# Shaping a nanobody against a bacterial cold shock protein

The starting design is a 126-residue nanobody that sits mainly against the loops of its target, bacterial probable cold shock protein A. All structures and binding effects described here are computed, and none has been tested by experiment.

Target: MAQGIVKWFNSEKGFGFIEPEEGGADVIVHYTSIEGNGFRTLEENQRVEFDVVSGDRGLQARNVRLV

Starting nanobody: QVQLQESGGGLVQAGGSLRLSCAASGNTSGISIMGWYRQAPGKERELVASIRTFGLTQYADSVKGRFTISRDNAKNTVYLQMNSLKPEDTAVYYCAALAKIRDPTTGRYLGEEIYWGQGTQVTVSS

Co-folded model of the target and the binder:
Amino acid sequence: MAQGIVKWFNSEKGFGFIEPEEGGADVIVHYTSIEGNGFRTLEENQRVEFDVVSGDRGLQARNVRLV
Amino acid sequence: QVQLQESGGGLVQAGGSLRLSCAASGNTSGISIMGWYRQAPGKERELVASIRTFGLTQYADSVKGRFTISRDNAKNTVYLQMNSLKPEDTAVYYCAALAKIRDPTTGRYLGEEIYWGQGTQVTVSS
């Protein structure tokens, strides 16, 4: 379980990047990985909690929620 | 800003179908997501389905395989095709849109806000 700040998120395309609090490479977040009961979207500078998994295109976020 | 007008609700027997429509007007160029929420008496409003400008969709688990959201970009209209309806689907259905907000004086981006329609009743009898 990691924390970070949303660097940017494109609501139309449903993806963006999280800058991890502890540093390192940015983590991609897809809208399908955002938890909640409403529109799955994020905004720049939101603080989030998430799991990190390794994928073919680098680090990916899972179980993303606002904190 | 953005105005949403729902239509197509009504009374239908279990197993039947309805098609809801929601037309957006006003400043529609900033809309990133449109969709449908529903609220049954005594329950919280819940997302039913959403569709993004580029066509990506999301559905609540309770409606997957029965409901289909679609959009007509030329008309700024989204549709919810509801098949195999159950009494548990009885609710007021609200159209919702997520749209960009800008400072009217400077044009500066301020984030996104949800706009709501007035709701349309769907009643599914057993």

Numbering runs sequentially along each chain, without an antibody scheme. Nanobody residues I33, Y37, L47, S50, A96, L98 and I114 surround target F39. Of the three binding loops, CDR1 and CDR3 also reach target S11 and E12, while CDR2 spans target S11 to G14, Y31 and R40.

Each round mutates the template, the best design so far, and only a variant that ranks better replaces it.

## 1. I33Y/T53Y

What happens when tyrosines replace I33, against target F39, and T53, against target E12? Predicted binding is far weaker, and no reliable pose emerges. One or both rings may be too bulky.

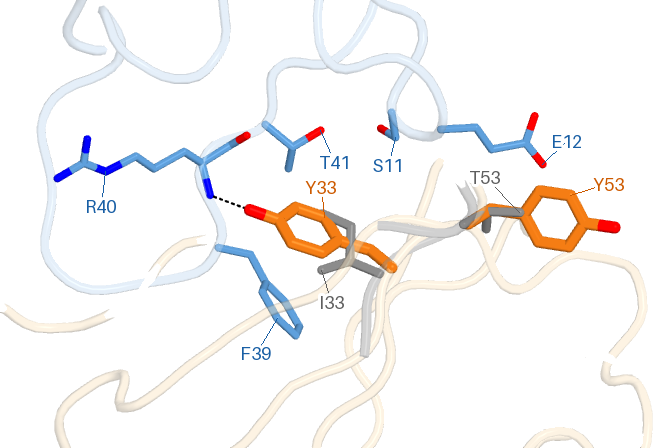
I33Y/T53Y near target E12 and F39, with old side chains gray, new ones orange and target residues blue. Throughout, dashed lines are the polar contacts of just the one model drawn; the text goes by what most predictions agree on, which may be fewer bonds.

## 2. R52N/F54V

R52 hydrogen-bonds to the target backbone at S11 and R40, and F54 rests on target E12 and K13. Will smaller residues serve? The variant ranks worse. N52 bonds to the backbone of target S11 and E12, but V54 only grazes E12, so lost aromatic packing may contribute.

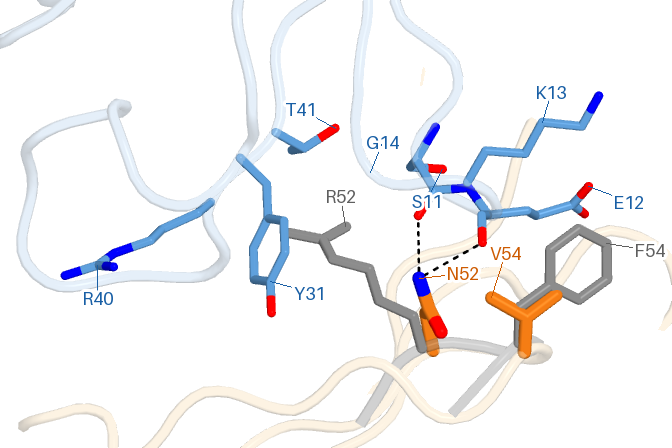
R52N/F54V with target S11, E12, K13 and R40.

## 3. R52L/L56P

R52 and L56 both touch target Y31. How do leucine and proline fare? Predicted binding weakens. P56 keeps that contact and L52 lies against target E12 and K13, but arginine's hydrogen bonds are gone, a plausible cost.

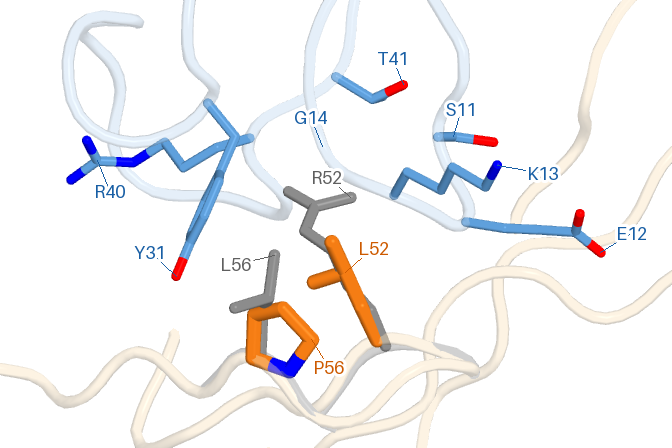
R52L/L56P with target E12, K13 and Y31.

## 4. R52Q/L56W

What about glutamine and tryptophan at those same positions beside target Y31? This pair ranks worse. W56 meets the ring, but Q52 makes only glancing contacts. Backbone bonds from L47 to target N37 and from T57 to target Y31 disappear, suggesting a looser fit.

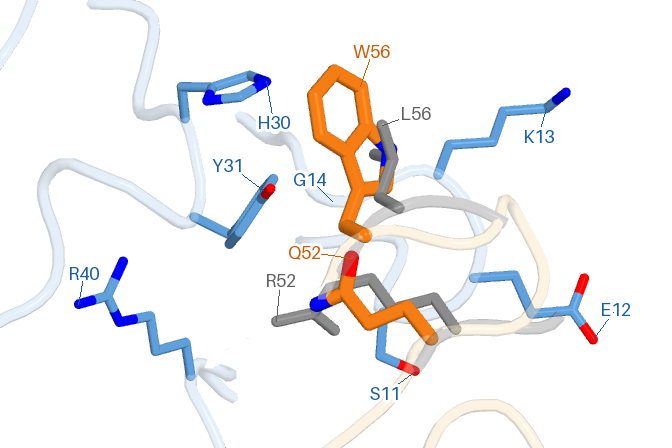
R52Q/L56W with target S11, G14, Y31 and R40.

## 5. R52T/T53S

R52 and T53 both press on target E12. Do two small hydroxyl side chains suit it? Predicted binding is stronger, and this becomes the template. T52 hydrogen-bonds to that glutamate's backbone, and S53 also bonds to the residue. Together they may outweigh the loss of arginine's contacts and of L47's bond to target N37.

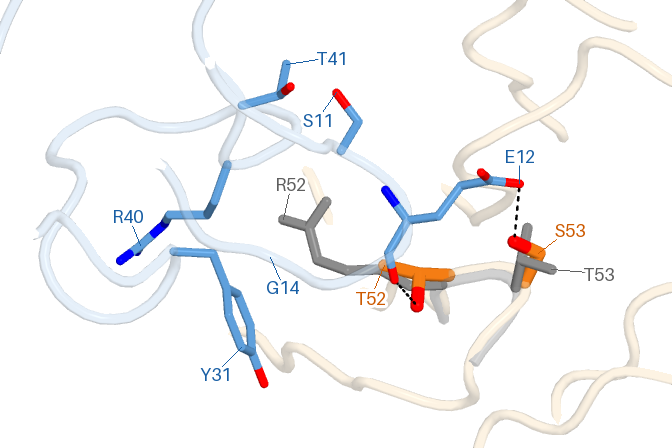
R52T/T53S with target S11, E12 and R40.

## 6. S32T/K100E

S32 brushes target S11 and E12, while K100 forms a salt bridge with the latter. What follows from adding a methyl group and reversing the charge? The design ranks worse. T32 packs more closely, but E100 finds no steady partner and I114 leaves target F39. Either loss could matter.

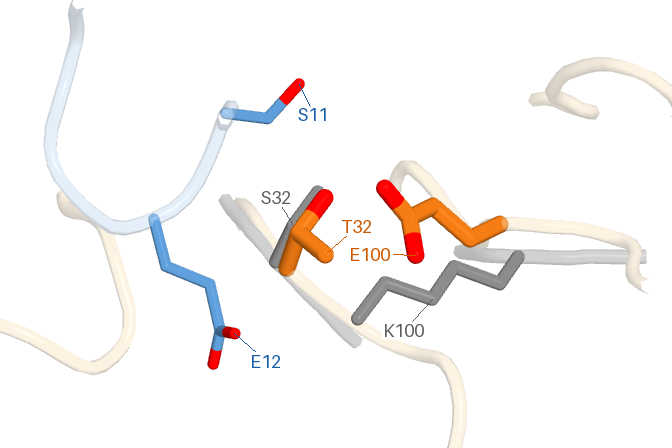
S32T/K100E with target S11 and E12.

## 7. L56K/L98P

Can lysine replace L56, on target K13 and Y31, while proline replaces L98, on target F39 and T41? Modelled binding is much weaker, and the pose is uncertain. Lysine may repel target K13, or proline may distort CDR3.

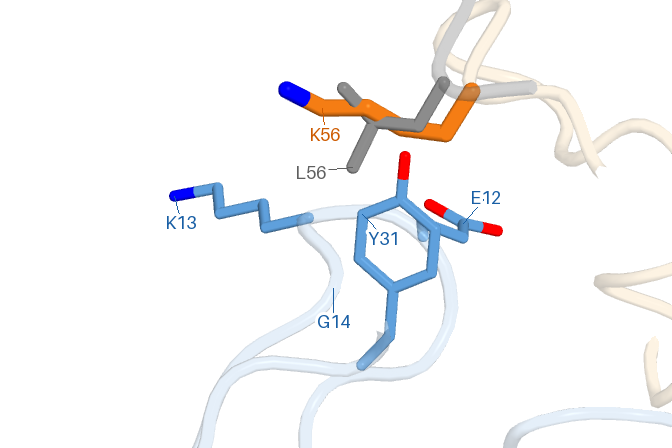
L56K with target K13 and Y31.

## 8. Q58I/E112R

Q58 lies against target R40, while E112 bonds to target S11 and sits near the like charge of target E43. What do isoleucine and arginine bring? The variant ranks better and is carried forward. I58 touches target Y31 and R40, and R112 bonds to target S11 and T41 and forms a salt bridge with E43. Added packing and relieved repulsion could both help, although K100 loses its salt bridge.

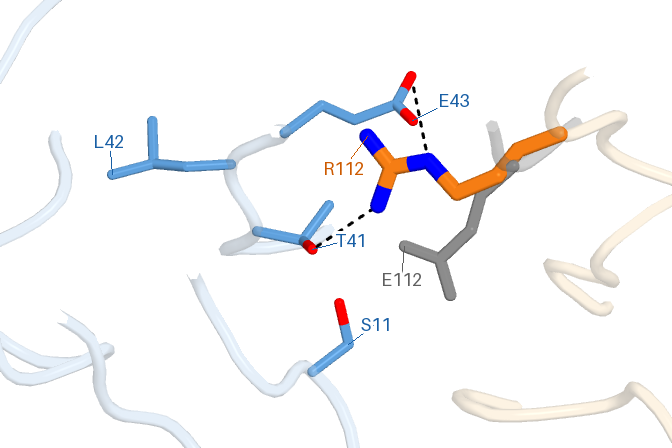
E112R with target S11, T41 and E43.

## 9. S32K/S50N

S32 touches target E12, and S50 touches target F39. Is there room for longer polar residues? The design ranks far worse, with no dependable pose. Asparagine may fit poorly beside the phenyl ring, though lysine could also be responsible.

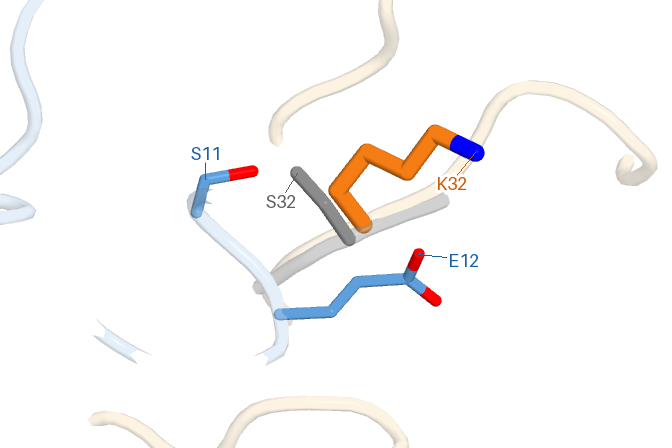
S32K with target S11 and E12.

## 10. S32T/A99L

What comes of enlarging S32, beside target E12, and A99, which has no steady target contact? Predicted binding is weaker. T32 adds contact with target S11, while L99 remains unengaged. R112 loses its bond to target T41 as K100 gains others, so the contacts give no clear explanation.

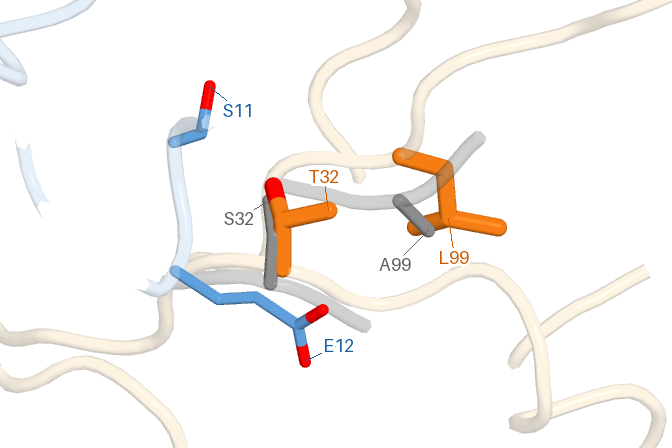
S32T/A99L with target S11 and E12.

## 11. T57L/L98E

T57 bonds through its backbone to target Y31, and L98 covers target F39 and T41. How do leucine and glutamate compare? They rank worse. Those contacts persist and E98 adds a bond to target T41, but placing a charge against target F39 may cost more than that bond returns.

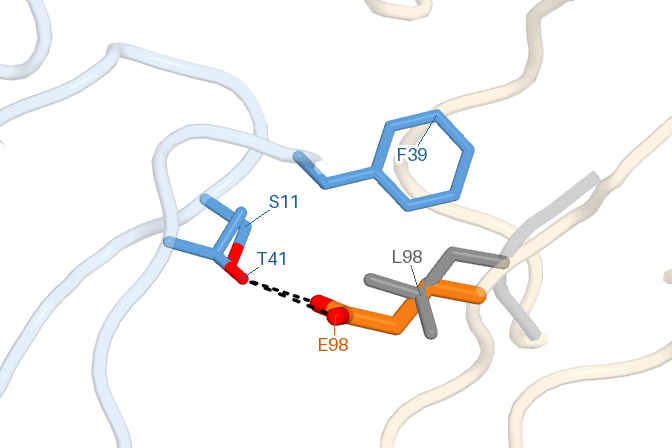
L98E with target F39 and T41.

## 12. L56V/T57S

Can L56, on target K13 and Y31, and T57, bonded to that tyrosine, both be trimmed? Predicted binding is far weaker. V56 keeps both partners, but S57 loses the backbone bond, perhaps because CDR2 shifts.

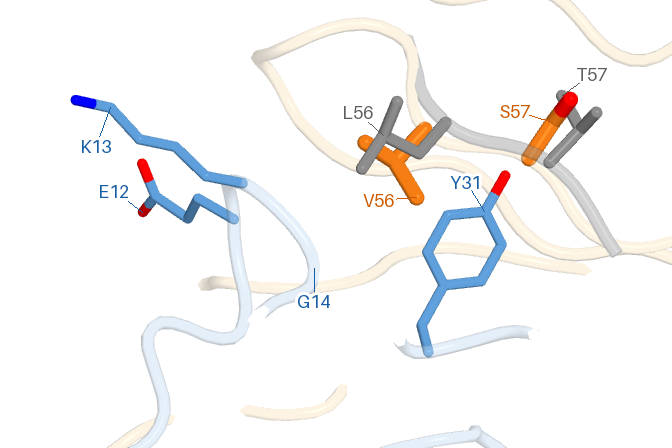
L56V/T57S with target K13 and Y31.

## 13. I33N/S50Y

I33 and S50 flank target F39, with I33 also reaching target T41. Do asparagine and tyrosine fit here? The variant ranks worse. Y50 gains a bond to the backbone of target R40, but N33 loses target T41 and L47 loses target F39, suggesting a disturbed pocket.

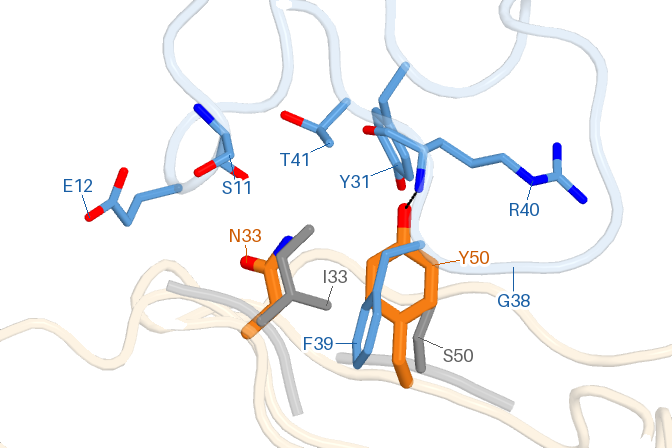
I33N/S50Y with target F39, R40 and T41.

## 14. S32H/S53D

S32 contacts target E12, which S53 only skims in this template. What do histidine and aspartate do? Computed binding is much weaker, and no convincing pose is found. Repulsion between D53 and target E12 is one possible cause.

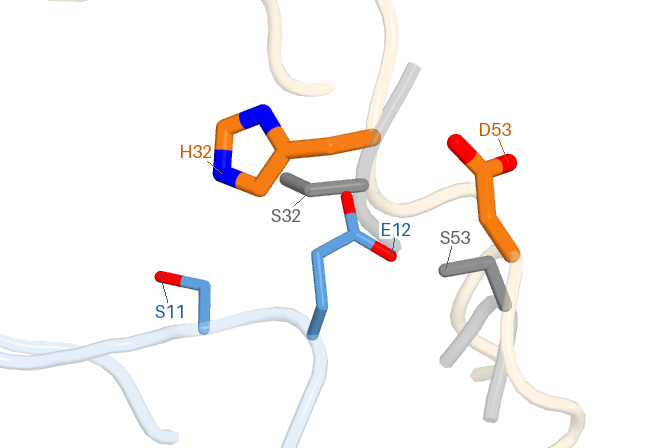
S32H/S53D with target S11 and E12.

## 15. G35D/R112K

G35 just reaches target F39, while R112 engages target S11, T41 and E43. Can aspartate and lysine stand in? The design ranks far worse and cannot be placed reliably. Aspartate may bury a charge beside the phenyl ring, and lysine offers fewer hydrogen bonds than arginine.

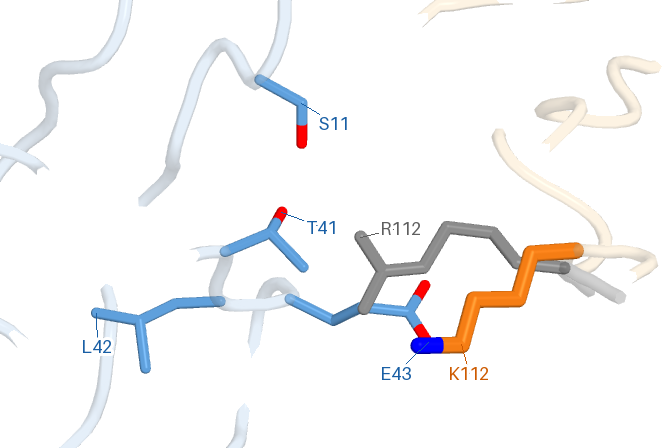
R112K, laid onto the template's pose, with target S11, T41 and E43.

## 16. S53N/K100Y

S53 and K100 each touch target E12 lightly. How do asparagine and tyrosine perform? Predicted binding is far weaker. N53 bonds to target E12 and Y100 to target S11, gains that leave the drop unexplained.

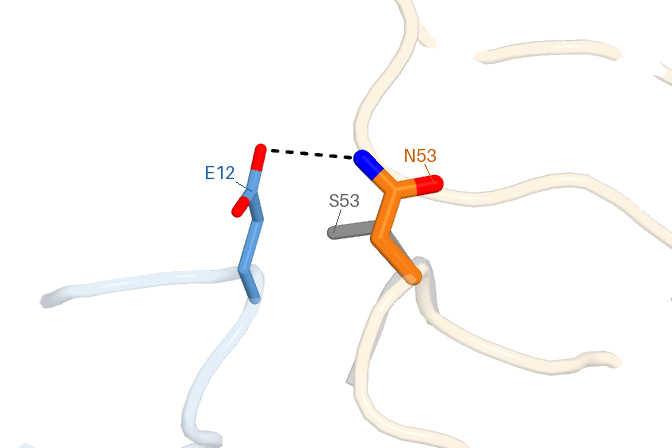
S53N with target E12.

## 17. S32N/L56V

What if S32, against target E12, grows while L56, against target K13 and Y31, shrinks? The pair ranks far worse, although N32 bonds to target S11 and V56 retains its partners. Round 12 shares L56V, which casts suspicion on valine without isolating it.

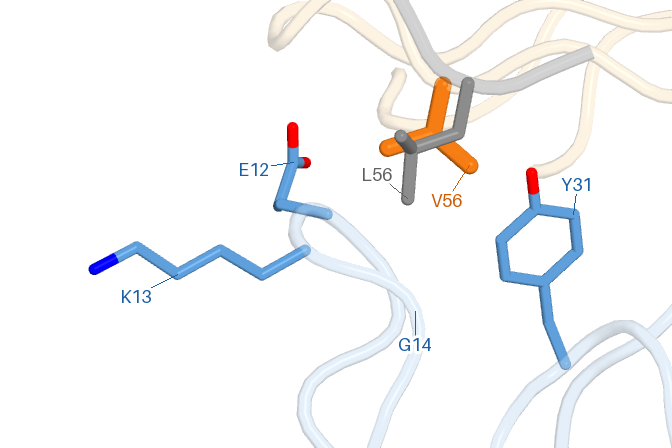
L56V with target K13 and Y31.

## 18. T52K/A97Y

T52 bonds to the backbone of target E12, and A97 grazes target F39. Can both take large side chains? Modelled binding is far weaker, with no trustworthy pose. Lysine may disrupt the close fit of CDR2, or tyrosine may crowd the base of CDR3.

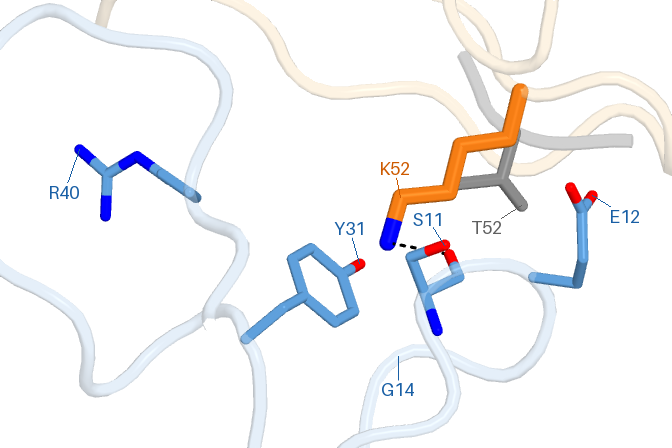
T52K with target S11, E12 and Y31.

## 19. K100E/G111T

K100 scarcely reaches target E12, and G111 has no steady target partner. What changes with glutamate and threonine? Predicted binding is stronger, and both mutations are kept. E100 bonds to target S11, T111 stays off the target, and R102 gains a salt bridge with target E44, suggesting that CDR3 resettles. K100E had a different companion and template in round 6, where it also broke a salt bridge, so context probably matters.

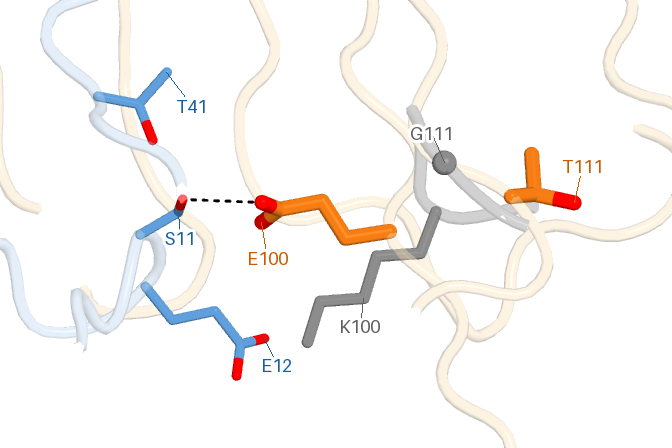
K100E/G111T with target S11, E12 and T41.

## What this target wants

The best design carries R52T/T53S/Q58I/K100E/G111T/E112R. It ranks far better than the start, and its interface is predicted with confidence.

Final nanobody: QVQLQESGGGLVQAGGSLRLSCAASGNTSGISIMGWYRQAPGKERELVASITSFGLTIYADSVKGRFTISRDNAKNTVYLQMNSLKPEDTAVYYCAALAEIRDPTTGRYLTREIYWGQGTQVTVSS

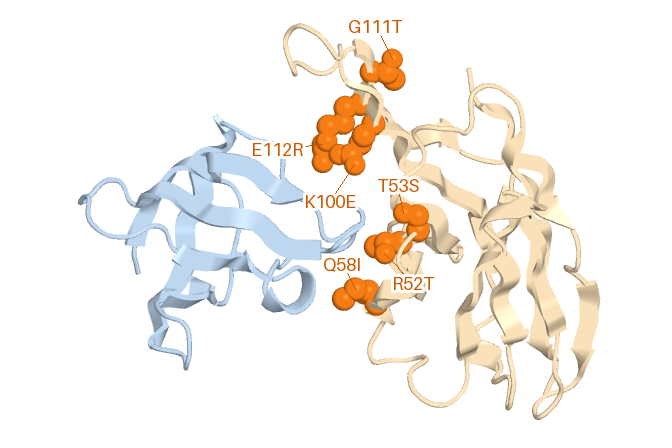
The final complex, with the target pale blue, the nanobody pale orange and side chains that differ from the start as orange spheres.

Because mutations came in pairs, preferences at single positions are inferences. The predictions favor an uncharged, largely hydrophobic pocket around target F39, built from nanobody I33, Y37, L47, S50, A96, L98 and I114.

In CDR2, they favor small hydroxyl residues at 52 and 53 for target E12, with F54, L56 and I58 providing nonpolar surfaces for target K13, Y31 and R40, and T57 keeping its backbone bond. In CDR3, they favor arginines at 112 and 102 facing target E43 and E44, with E100 bonding to target S11.

They disfavor charge or extra bulk in the pocket, and every pair that replaces nanobody S32 or L56 ranks worse. An added hydrogen bond alone is a poor guide to stronger predicted binding.